# Refining a nanobody against a NUDIX hydrolase

The target is a NUDIX hydrolase from Alphaproteobacteria: MLNFSRIRQSGILPFRVQDGELWVLLVTSLETQRWIVPKGRLEPGLTARESAEYEAFEEAGVAGRLETASIGSYRYKKRPEKGGAWCLVRVFPMGVEREFDEYPHAGLRTRKWMPIAEAAKTVDDAELGELILKFGESRGESI

The starting nanobody, numbered sequentially along its chain, is: DVQLQASGGGSVQAGGSLRLSCVASQNLSGPFAGGWYRQVPGSQRERVALIIGDDTYYAGSVEGRFTISRDNAKNSIYLQMNNLKPEDSAVYYCRAHFRGHYWGQGTQVTVSS

The two are predicted to dock like this:
């Protein structure tokens, strides 16, 4: 019965190349201020990729070229007061073409661009950190 | 509670044009994302065009032929479809994300060879 209780989510790893270096955008969670990627539950009527695209705007105020292929998934456990369920987050990279100053979660979350190595160390979920490093390697970054 | 009403579908010969409209029951000003999607029976719904803020994005199959726009004064989102092809035939749905996720009713587009 493995994975029956997991909540399925999708998320975005926003990225850009700055001065020849790969950077990714992280945001803080609403209540615990943990560093995460924009993510949410799958929206009925949308694919995982399409759901994640809306989360990128809602939570991080970014839009751009969303890649067709996922870079993988990571797991995390919700806090006990949120039910403690395991979540499985499928992550899609987005080449960011626009950052908005006004977006639904502006002022509610901090967003920050980081180089790959810094981002991987900064996220609280170890599997997310590993996914960020693998993304960097796939794009030619040294670990 | 936002309700979306889609209209403007119909039948047209290949090479023709149609303009779809989607009217929201509430003001769409402020942070906004929305789009047009299409579905052929038995297939997944696919994104055709997306508007986020003042930026637009298109599926490769429609880029250069379709234009999404919005009119805040009329609480409306539009899809101008030019140079229509038989493979554009589908039910078209509008969607808005504004303090929630809302879908319009579908409007049928049929393109004859």

All structures and binding outcomes here are computed predictions, not measurements.

## 1. Pro31Phe + Asp54Gln + Tyr57His

Should you expect Pro31Phe + Asp54Gln + Tyr57His to bind better or worse than the starting nanobody? Far worse; predicted binding drops sharply.

In the starting binder, Pro31 of CDR1 rests against target loop residues Glu102, Tyr103 and Pro104. In CDR2, Asp54 forms a salt bridge with target Arg98, and Tyr57 grazes target Ala63. Phenylalanine may crowd the loop, and neutral glutamine cannot keep the bridge, but the mutant has no reliable docked structure and the effects cannot be separated. The starting design remains the parent, the best design so far.

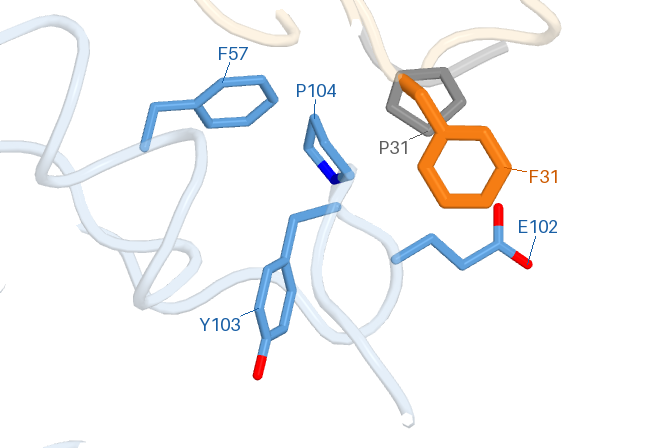
Pro31Phe, with the old side chain in gray, the new one in orange, and target Phe57, Glu102, Tyr103 and Pro104 in blue. The close-ups each come from a single predicted structure, whose polar contacts are dashed; the text follows the consensus of the predictions, so the two can differ.

## 2. Pro31Ala + Leu50Tyr + Ile52Tyr

What is the expected outcome of Pro31Ala + Leu50Tyr + Ile52Tyr? Probably diminished binding.

The parent's Leu50 lies against target Tyr54, while its Ile52 meets a hydrophobic patch of target Phe57, Ala63 and Phe100. Tyrosines bring bulk and polar hydroxyls to these CDR2 positions, and alanine removes proline's rigid ring from CDR1. Any of these could hurt, and the mutant's placement is too uncertain to say which. The parent stays.

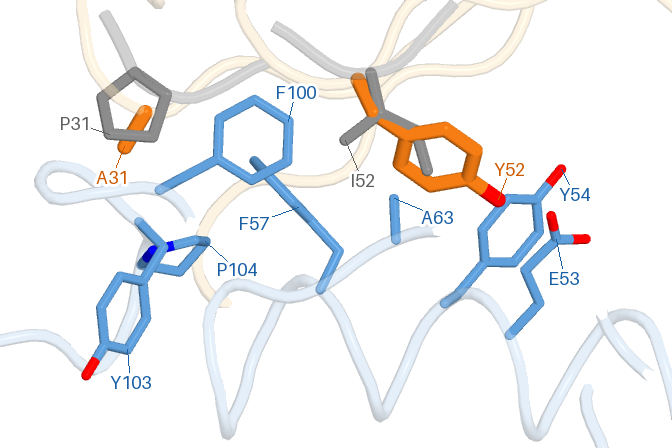
Ile52Tyr and Pro31Ala, with target residues including Phe57, Ala63, Phe100 and Pro104.

## 3. Tyr57Val

Is predicted binding gained or reduced with Tyr57Val? Reduced, so tyrosine stays.

Binder Tyr57 only brushes target Ala63, so its contacts hardly explain the loss, and the mutant yields no dependable complex. Short, branched valine may simply lack the reach this position needs.

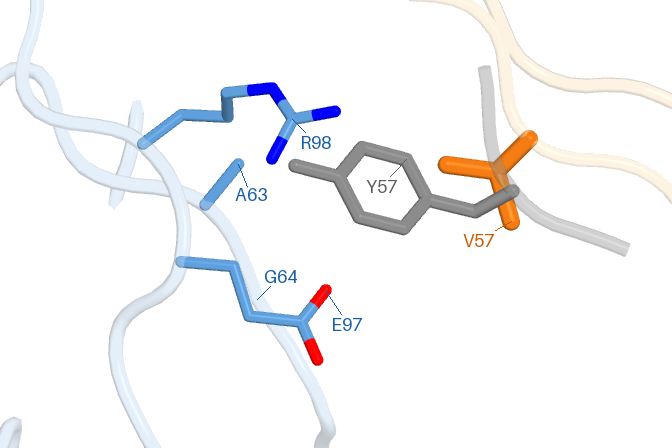
Tyr57Val near target Ala63, Gly64, Glu97 and Arg98.

## 4. His97Gln

Briefly, what does His97Gln do to predicted binding? It improves it.

In CDR3, His97 sits against target Tyr54 and hydrogen-bonds to target Glu58 on the same helix. Glutamine keeps both interactions, though it no longer packs against Glu58. Its flexible amide may offer the hydrogen bond at a more comfortable angle than a rigid ring can. This mutant becomes the parent.

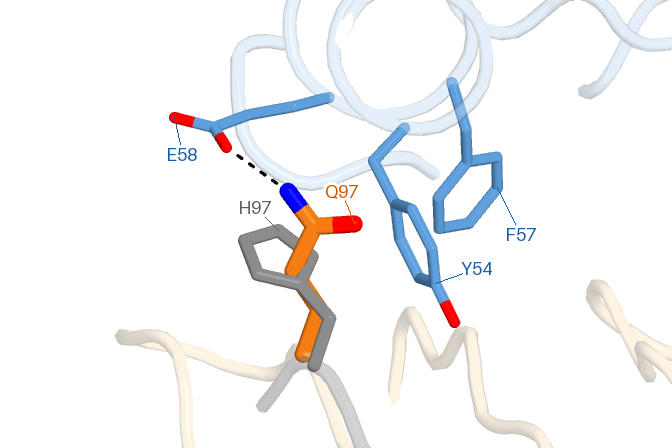
His97Gln beside target Tyr54, Phe57 and Glu58.

## 5. Arg99Gly

Is Arg99Gly predicted to be an improvement on the parent? No, the two are roughly equal.

Neither arginine nor glycine makes a lasting contact with the target from this CDR3 position, which probably explains why removing a long, charged side chain matters so little. Arg99 is retained.

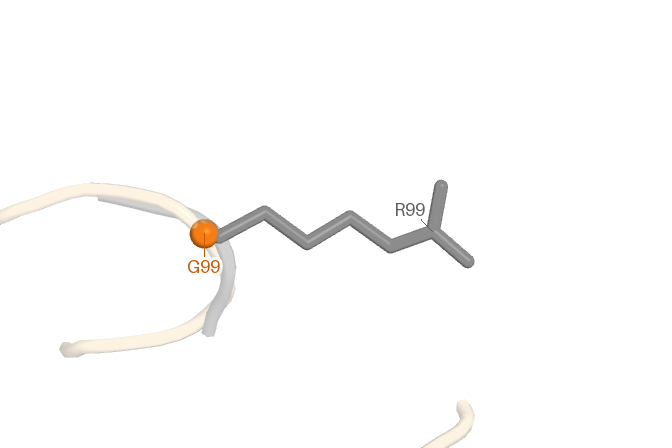
Arg99Gly, with no target residue near enough to be drawn.

## 6. Pro31Glu

If you ordered Pro31Glu, should you expect better or worse binding than the parent's? Much worse; predicted binding falls steeply.

The proline that lies along target Glu102, Tyr103 and Pro104 gives way to a flexible acid, and no convincing bound arrangement emerges. Repulsion from target Glu102 is a plausible cause, as is the cost of burying a charge against the loop. The replacement is dropped.

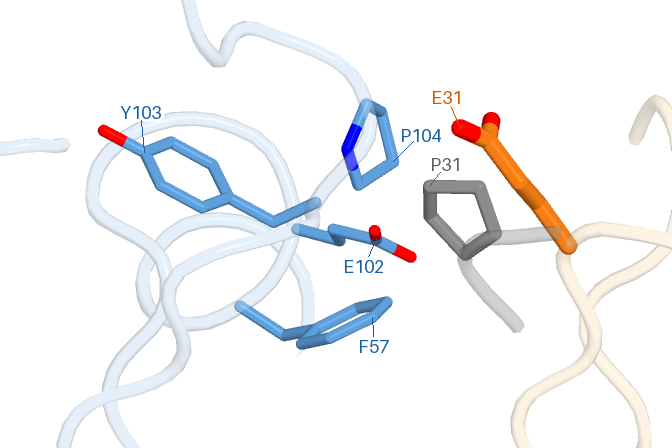
Pro31Glu with target Phe57, Glu102, Tyr103 and Pro104.

## 7. Gly35Lys

Does Gly35Lys gain or lose binding in the prediction? It loses a great deal, and the parent stands.

Binder Gly35 lies just within reach of target Tyr54, a ring that several binder side chains already surround. The mutant cannot be placed on the target with confidence. A reasonable inference is that glycine leaves room for that ring, whereas lysine intrudes.

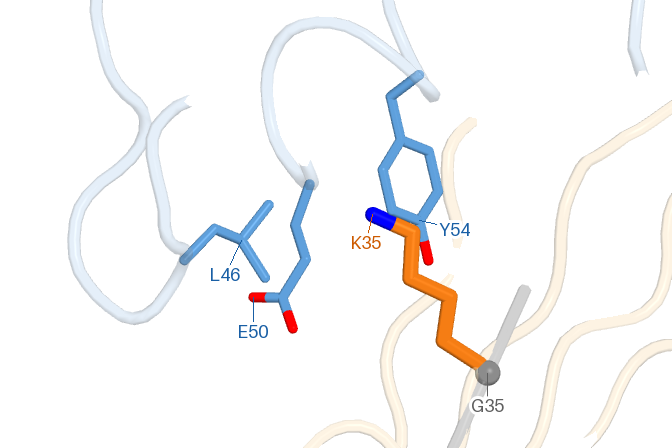
Gly35Lys laid onto the parent's pose, with target Leu46, Glu50 and Tyr54.

## 8. Pro31Arg + Gly53Asp + Arg95Met

What should we expect from Pro31Arg + Gly53Asp + Arg95Met? Probably greatly diminished binding.

The parent's Arg95, in CDR3, forms a salt bridge with target Glu43 and leans on target Leu46 and Tyr54. Methionine could supply packing but no charge. Meanwhile, Gly53Asp puts an acid near target Phe100, and Pro31Arg replaces the compact ring against the target loop. With no trustworthy model of the complex, the blame cannot be divided. None of these is kept.

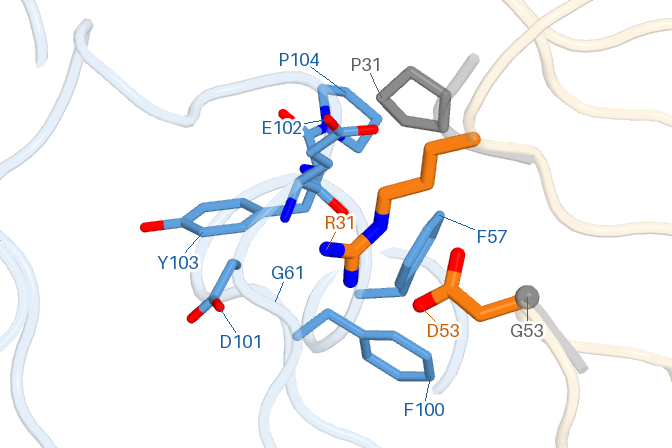
Pro31Arg and Gly53Asp laid onto the parent's pose, with target residues including Phe57, Phe100, Glu102 and Pro104.

## 9. Asp55Ile

In short, how does Asp55Ile affect predicted binding? It improves it greatly.

In CDR2, Asp55 both touches target Arg98 and pairs with its charge. Isoleucine gives up the salt bridge but keeps the packing. Elsewhere, binder Pro31 gains contact with target Phe57, and binder Tyr57 gains hydrogen bonds to target Glu97 and the backbone of target Gly64.

Arginine's hydrocarbon stem can suit a nonpolar partner, and with binder Asp54 next door, another acid may be unnecessary. The added contacts also suggest that the binder settles more closely. This mutant is the new parent.

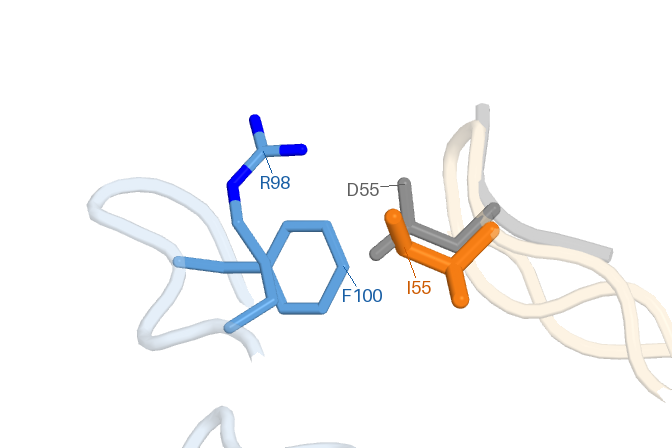
Asp55Ile beside target Arg98 and Phe100.

## 10. Ala33Ser

Would Ala33Ser be a predicted improvement on the parent? No, it comes out about level.

Serine, like alanine, fits against target Tyr54 and Phe57. Binder Gln97 gains contacts with target Glu55 and Glu58, and binder Phe98 reaches target Pro104, but the binder's Pro31 and Ile52 lose some packing. These shifts may cancel out. Ala33 stays.

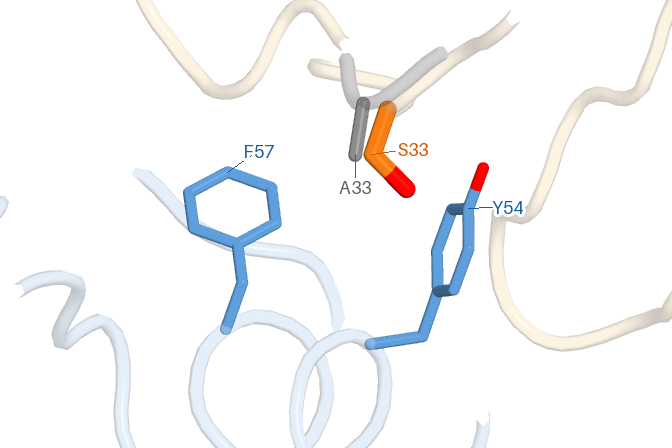
Ala33Ser against target Tyr54 and Phe57.

## 11. Gln97Ser

Suppose you are considering Gln97Ser: is it expected to bind better or worse? Worse; predicted binding drops.

Serine still touches target Tyr54 and hydrogen-bonds to target Glu58. The losses lie nearby, in the hydrogen bonds from binder His101 to target Glu58 and from binder Trp103 to the backbone of target Pro44. Perhaps CDR3 must shift for the shorter side chain to reach its partner. Gln97 is kept.

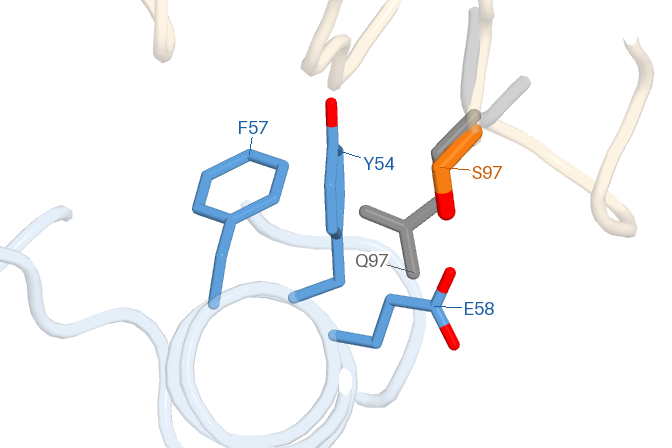
Gln97Ser with target Tyr54, Phe57 and Glu58.

## 12. Phe32Tyr + Ala33Thr + Tyr57Phe

What outcome is expected for Phe32Tyr + Ala33Thr + Tyr57Phe? Probably much weaker binding.

Without its hydroxyl, binder residue 57 loses its hydrogen bonds to target Gly64 and Glu97. Binder Thr33 keeps alanine's contact with target Tyr54 but not with target Phe57, which binder residue 32 only skims before and after. CDR3 also rearranges: Gln97 and His101 lose hydrogen bonds to target Glu58, while Phe98 and Arg99 gain contacts. The missing hydroxyl and the bulkier threonine are both suspects, but neither is tested alone. The parent is unchanged.

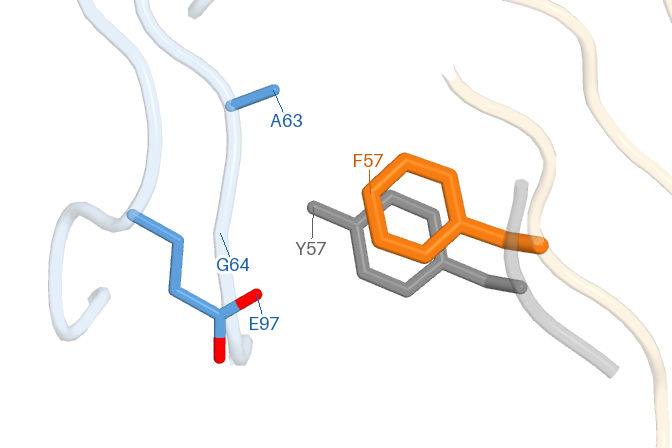
Tyr57Phe near target Ala63, Gly64 and Glu97.

## 13. Arg95Val

Is modelled binding gained or reduced with Arg95Val? Reduced.

Arginine pairs with target Glu43 and lies across target Leu46 and Tyr54, whereas valine scarcely reaches Tyr54. Binder Tyr37 switches its hydrogen bond from target Tyr54 to Glu50, and the binder's Tyr57 and His101 lose bonds to target Glu97 and Glu58, respectively. Arginine's length, its charge or both seem useful here, and it remains.

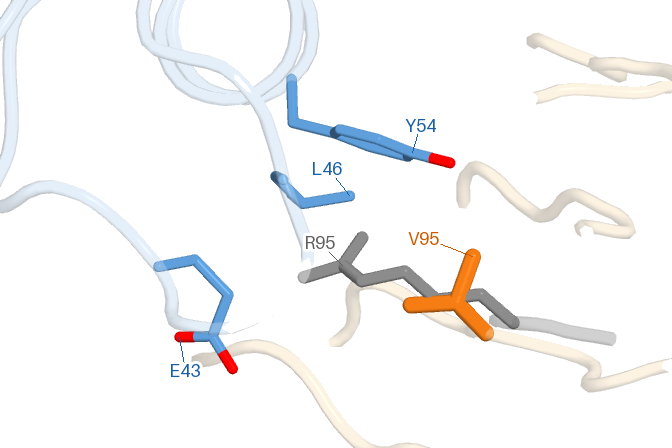
Arg95Val with target Glu43, Leu46 and Tyr54.

## 14. Phe32Leu

Briefly, what does Phe32Leu do to predicted binding? It impairs it.

Both side chains make only glancing contact with target Phe57, so the contacts do not explain the result. The parent keeps phenylalanine at this CDR1 position.

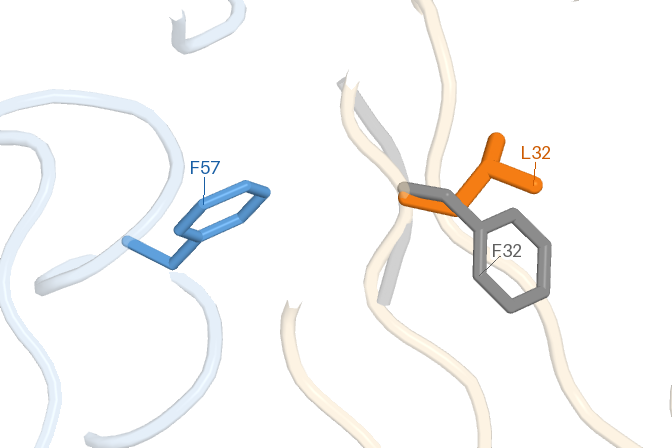
Phe32Leu near target Phe57.

## 15. Pro31Asn + Tyr57Lys + Phe98Tyr

Is Pro31Asn + Tyr57Lys + Phe98Tyr predicted to improve on the parent? Yes, it is an improvement.

Binder Asn31 keeps proline's packing against target Phe57 and Glu102, gives up Tyr103 and Pro104, and adds a hydrogen bond to the Glu102 backbone. Binder Lys57 preserves the bond to the target's Gly64 backbone and trades the one to Glu97 for a salt bridge with Glu53. Binder Tyr98 rests on target Pro104, where phenylalanine has no stable contact.

Elsewhere, binder Gln97 bonds to target Glu55, and the backbone of binder Arg99 takes over from His101 in bonding to target Glu58. Binder Arg95 loses its bridge to target Glu43. Hydrogen-bond donors and a positive charge plausibly suit this acidic surface, but no single replacement can take the credit. All three pass into the new parent.

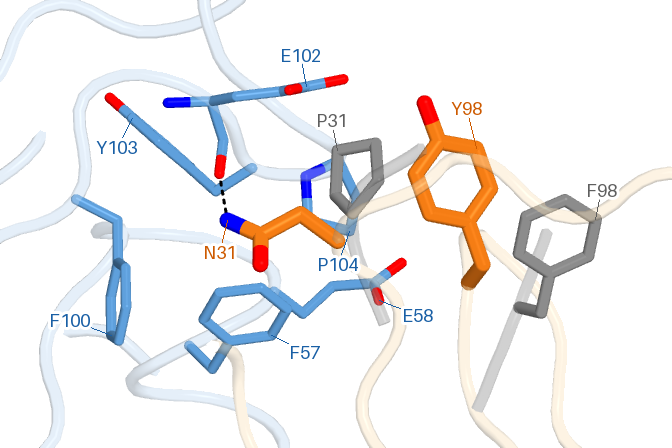
Pro31Asn and Phe98Tyr, with target residues including Phe57, Glu58, Glu102 and Pro104.

## 16. Ile52Tyr

Before ordering Ile52Tyr, would you expect it to bind better or worse than the parent? Far worse; predicted binding drops heavily.

Isoleucine nestles against target Phe57 and Phe100. Tyrosine keeps Phe57, touches target Ala63 and hydrogen-bonds to target Glu53, but leaves Phe100. Binder Ile55 also comes away from target Arg98, and binder Trp103 from target Gly45. The larger ring seems to disturb the fit more than its new bond can repay, so Ile52 stays.

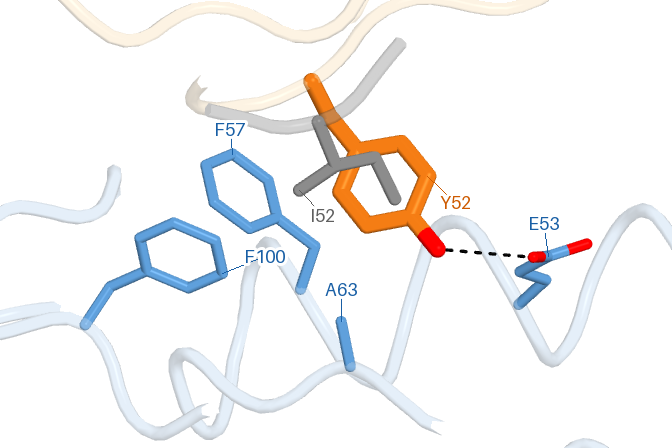
Ile52Tyr among target Glu53, Phe57, Ala63 and Phe100.

## 17. Phe32Leu

What is the expected outcome of Phe32Leu in the current parent? Probably unchanged binding.

Either side chain again just brushes target Phe57. Binder Ile52 gains packing with target Ala63, while binder Asn31 loses packing with target Glu102. The same replacement is harmful in mutant 14, so its cost appears to depend on the surrounding sequence, possibly on neighbouring residue 31. It is not carried forward.

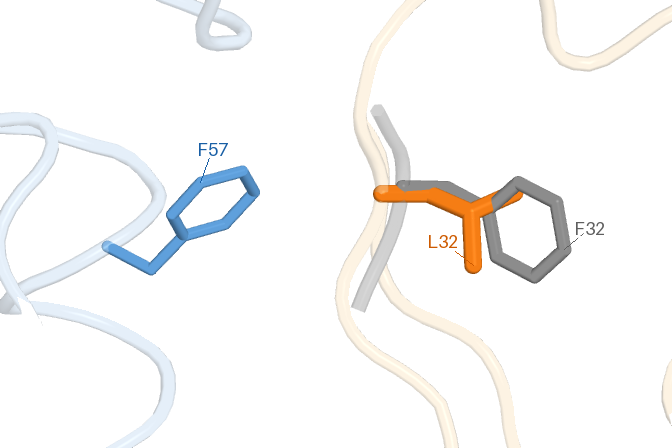
Phe32Leu beside target Phe57.

## What this target wants from a binder

The best design is mutant 15, which carries Pro31Asn + Asp55Ile + Tyr57Lys + His97Gln + Phe98Tyr. It is predicted to bind far better than the starting nanobody, with a confidently modelled interface.

Its sequence is: DVQLQASGGGSVQAGGSLRLSCVASQNLSGNFAGGWYRQVPGSQRERVALIIGDITKYAGSVEGRFTISRDNAKNSIYLQMNNLKPEDSAVYYCRAQYRGHYWGQGTQVTVSS

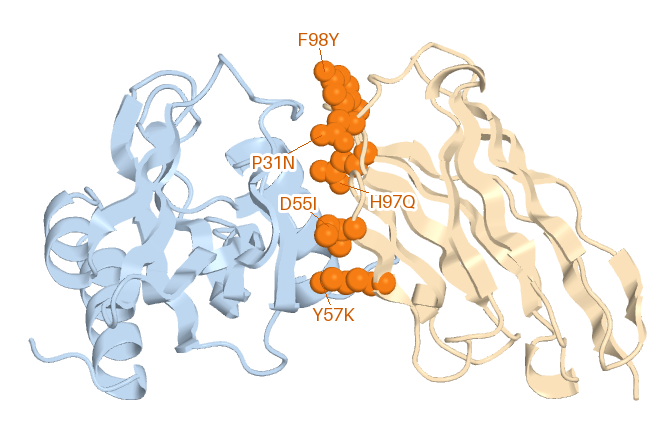
The final complex, with the target in pale blue, the binder in pale orange and the side chains that differ from the start as orange spheres.

The predictions favor a close fit around the target's Tyr54, Phe57 and Phe100. On the binder, that means alanine or serine at 33, glycine at 35 and aliphatic side chains at 50 and 52. In CDR3, they prefer long Arg95 to valine across target Leu46 and Tyr54, and Gln97 to histidine or serine beside the helix's glutamates. The binder's framework residues Tyr37 and Trp103 also cover target Leu46, though neither is varied.

Around this core, they favor nonpolar Ile55 against target Arg98, with binder Asp54 supplying the salt bridge. Binder position 57 appears to want a long hydrogen-bond donor, tyrosine or lysine, that reaches the backbone of target Gly64. The binder's Asn31 and Tyr98 engage the target loop from Glu102 to Pro104, although their support comes only in combination with Lys57.

The predictions disfavor glutamate at binder position 31, lysine at 35, tyrosine at 52 and short side chains at 57, 95 and 97. An added hydrogen bond or salt bridge is best judged alongside what happens to the packing around it.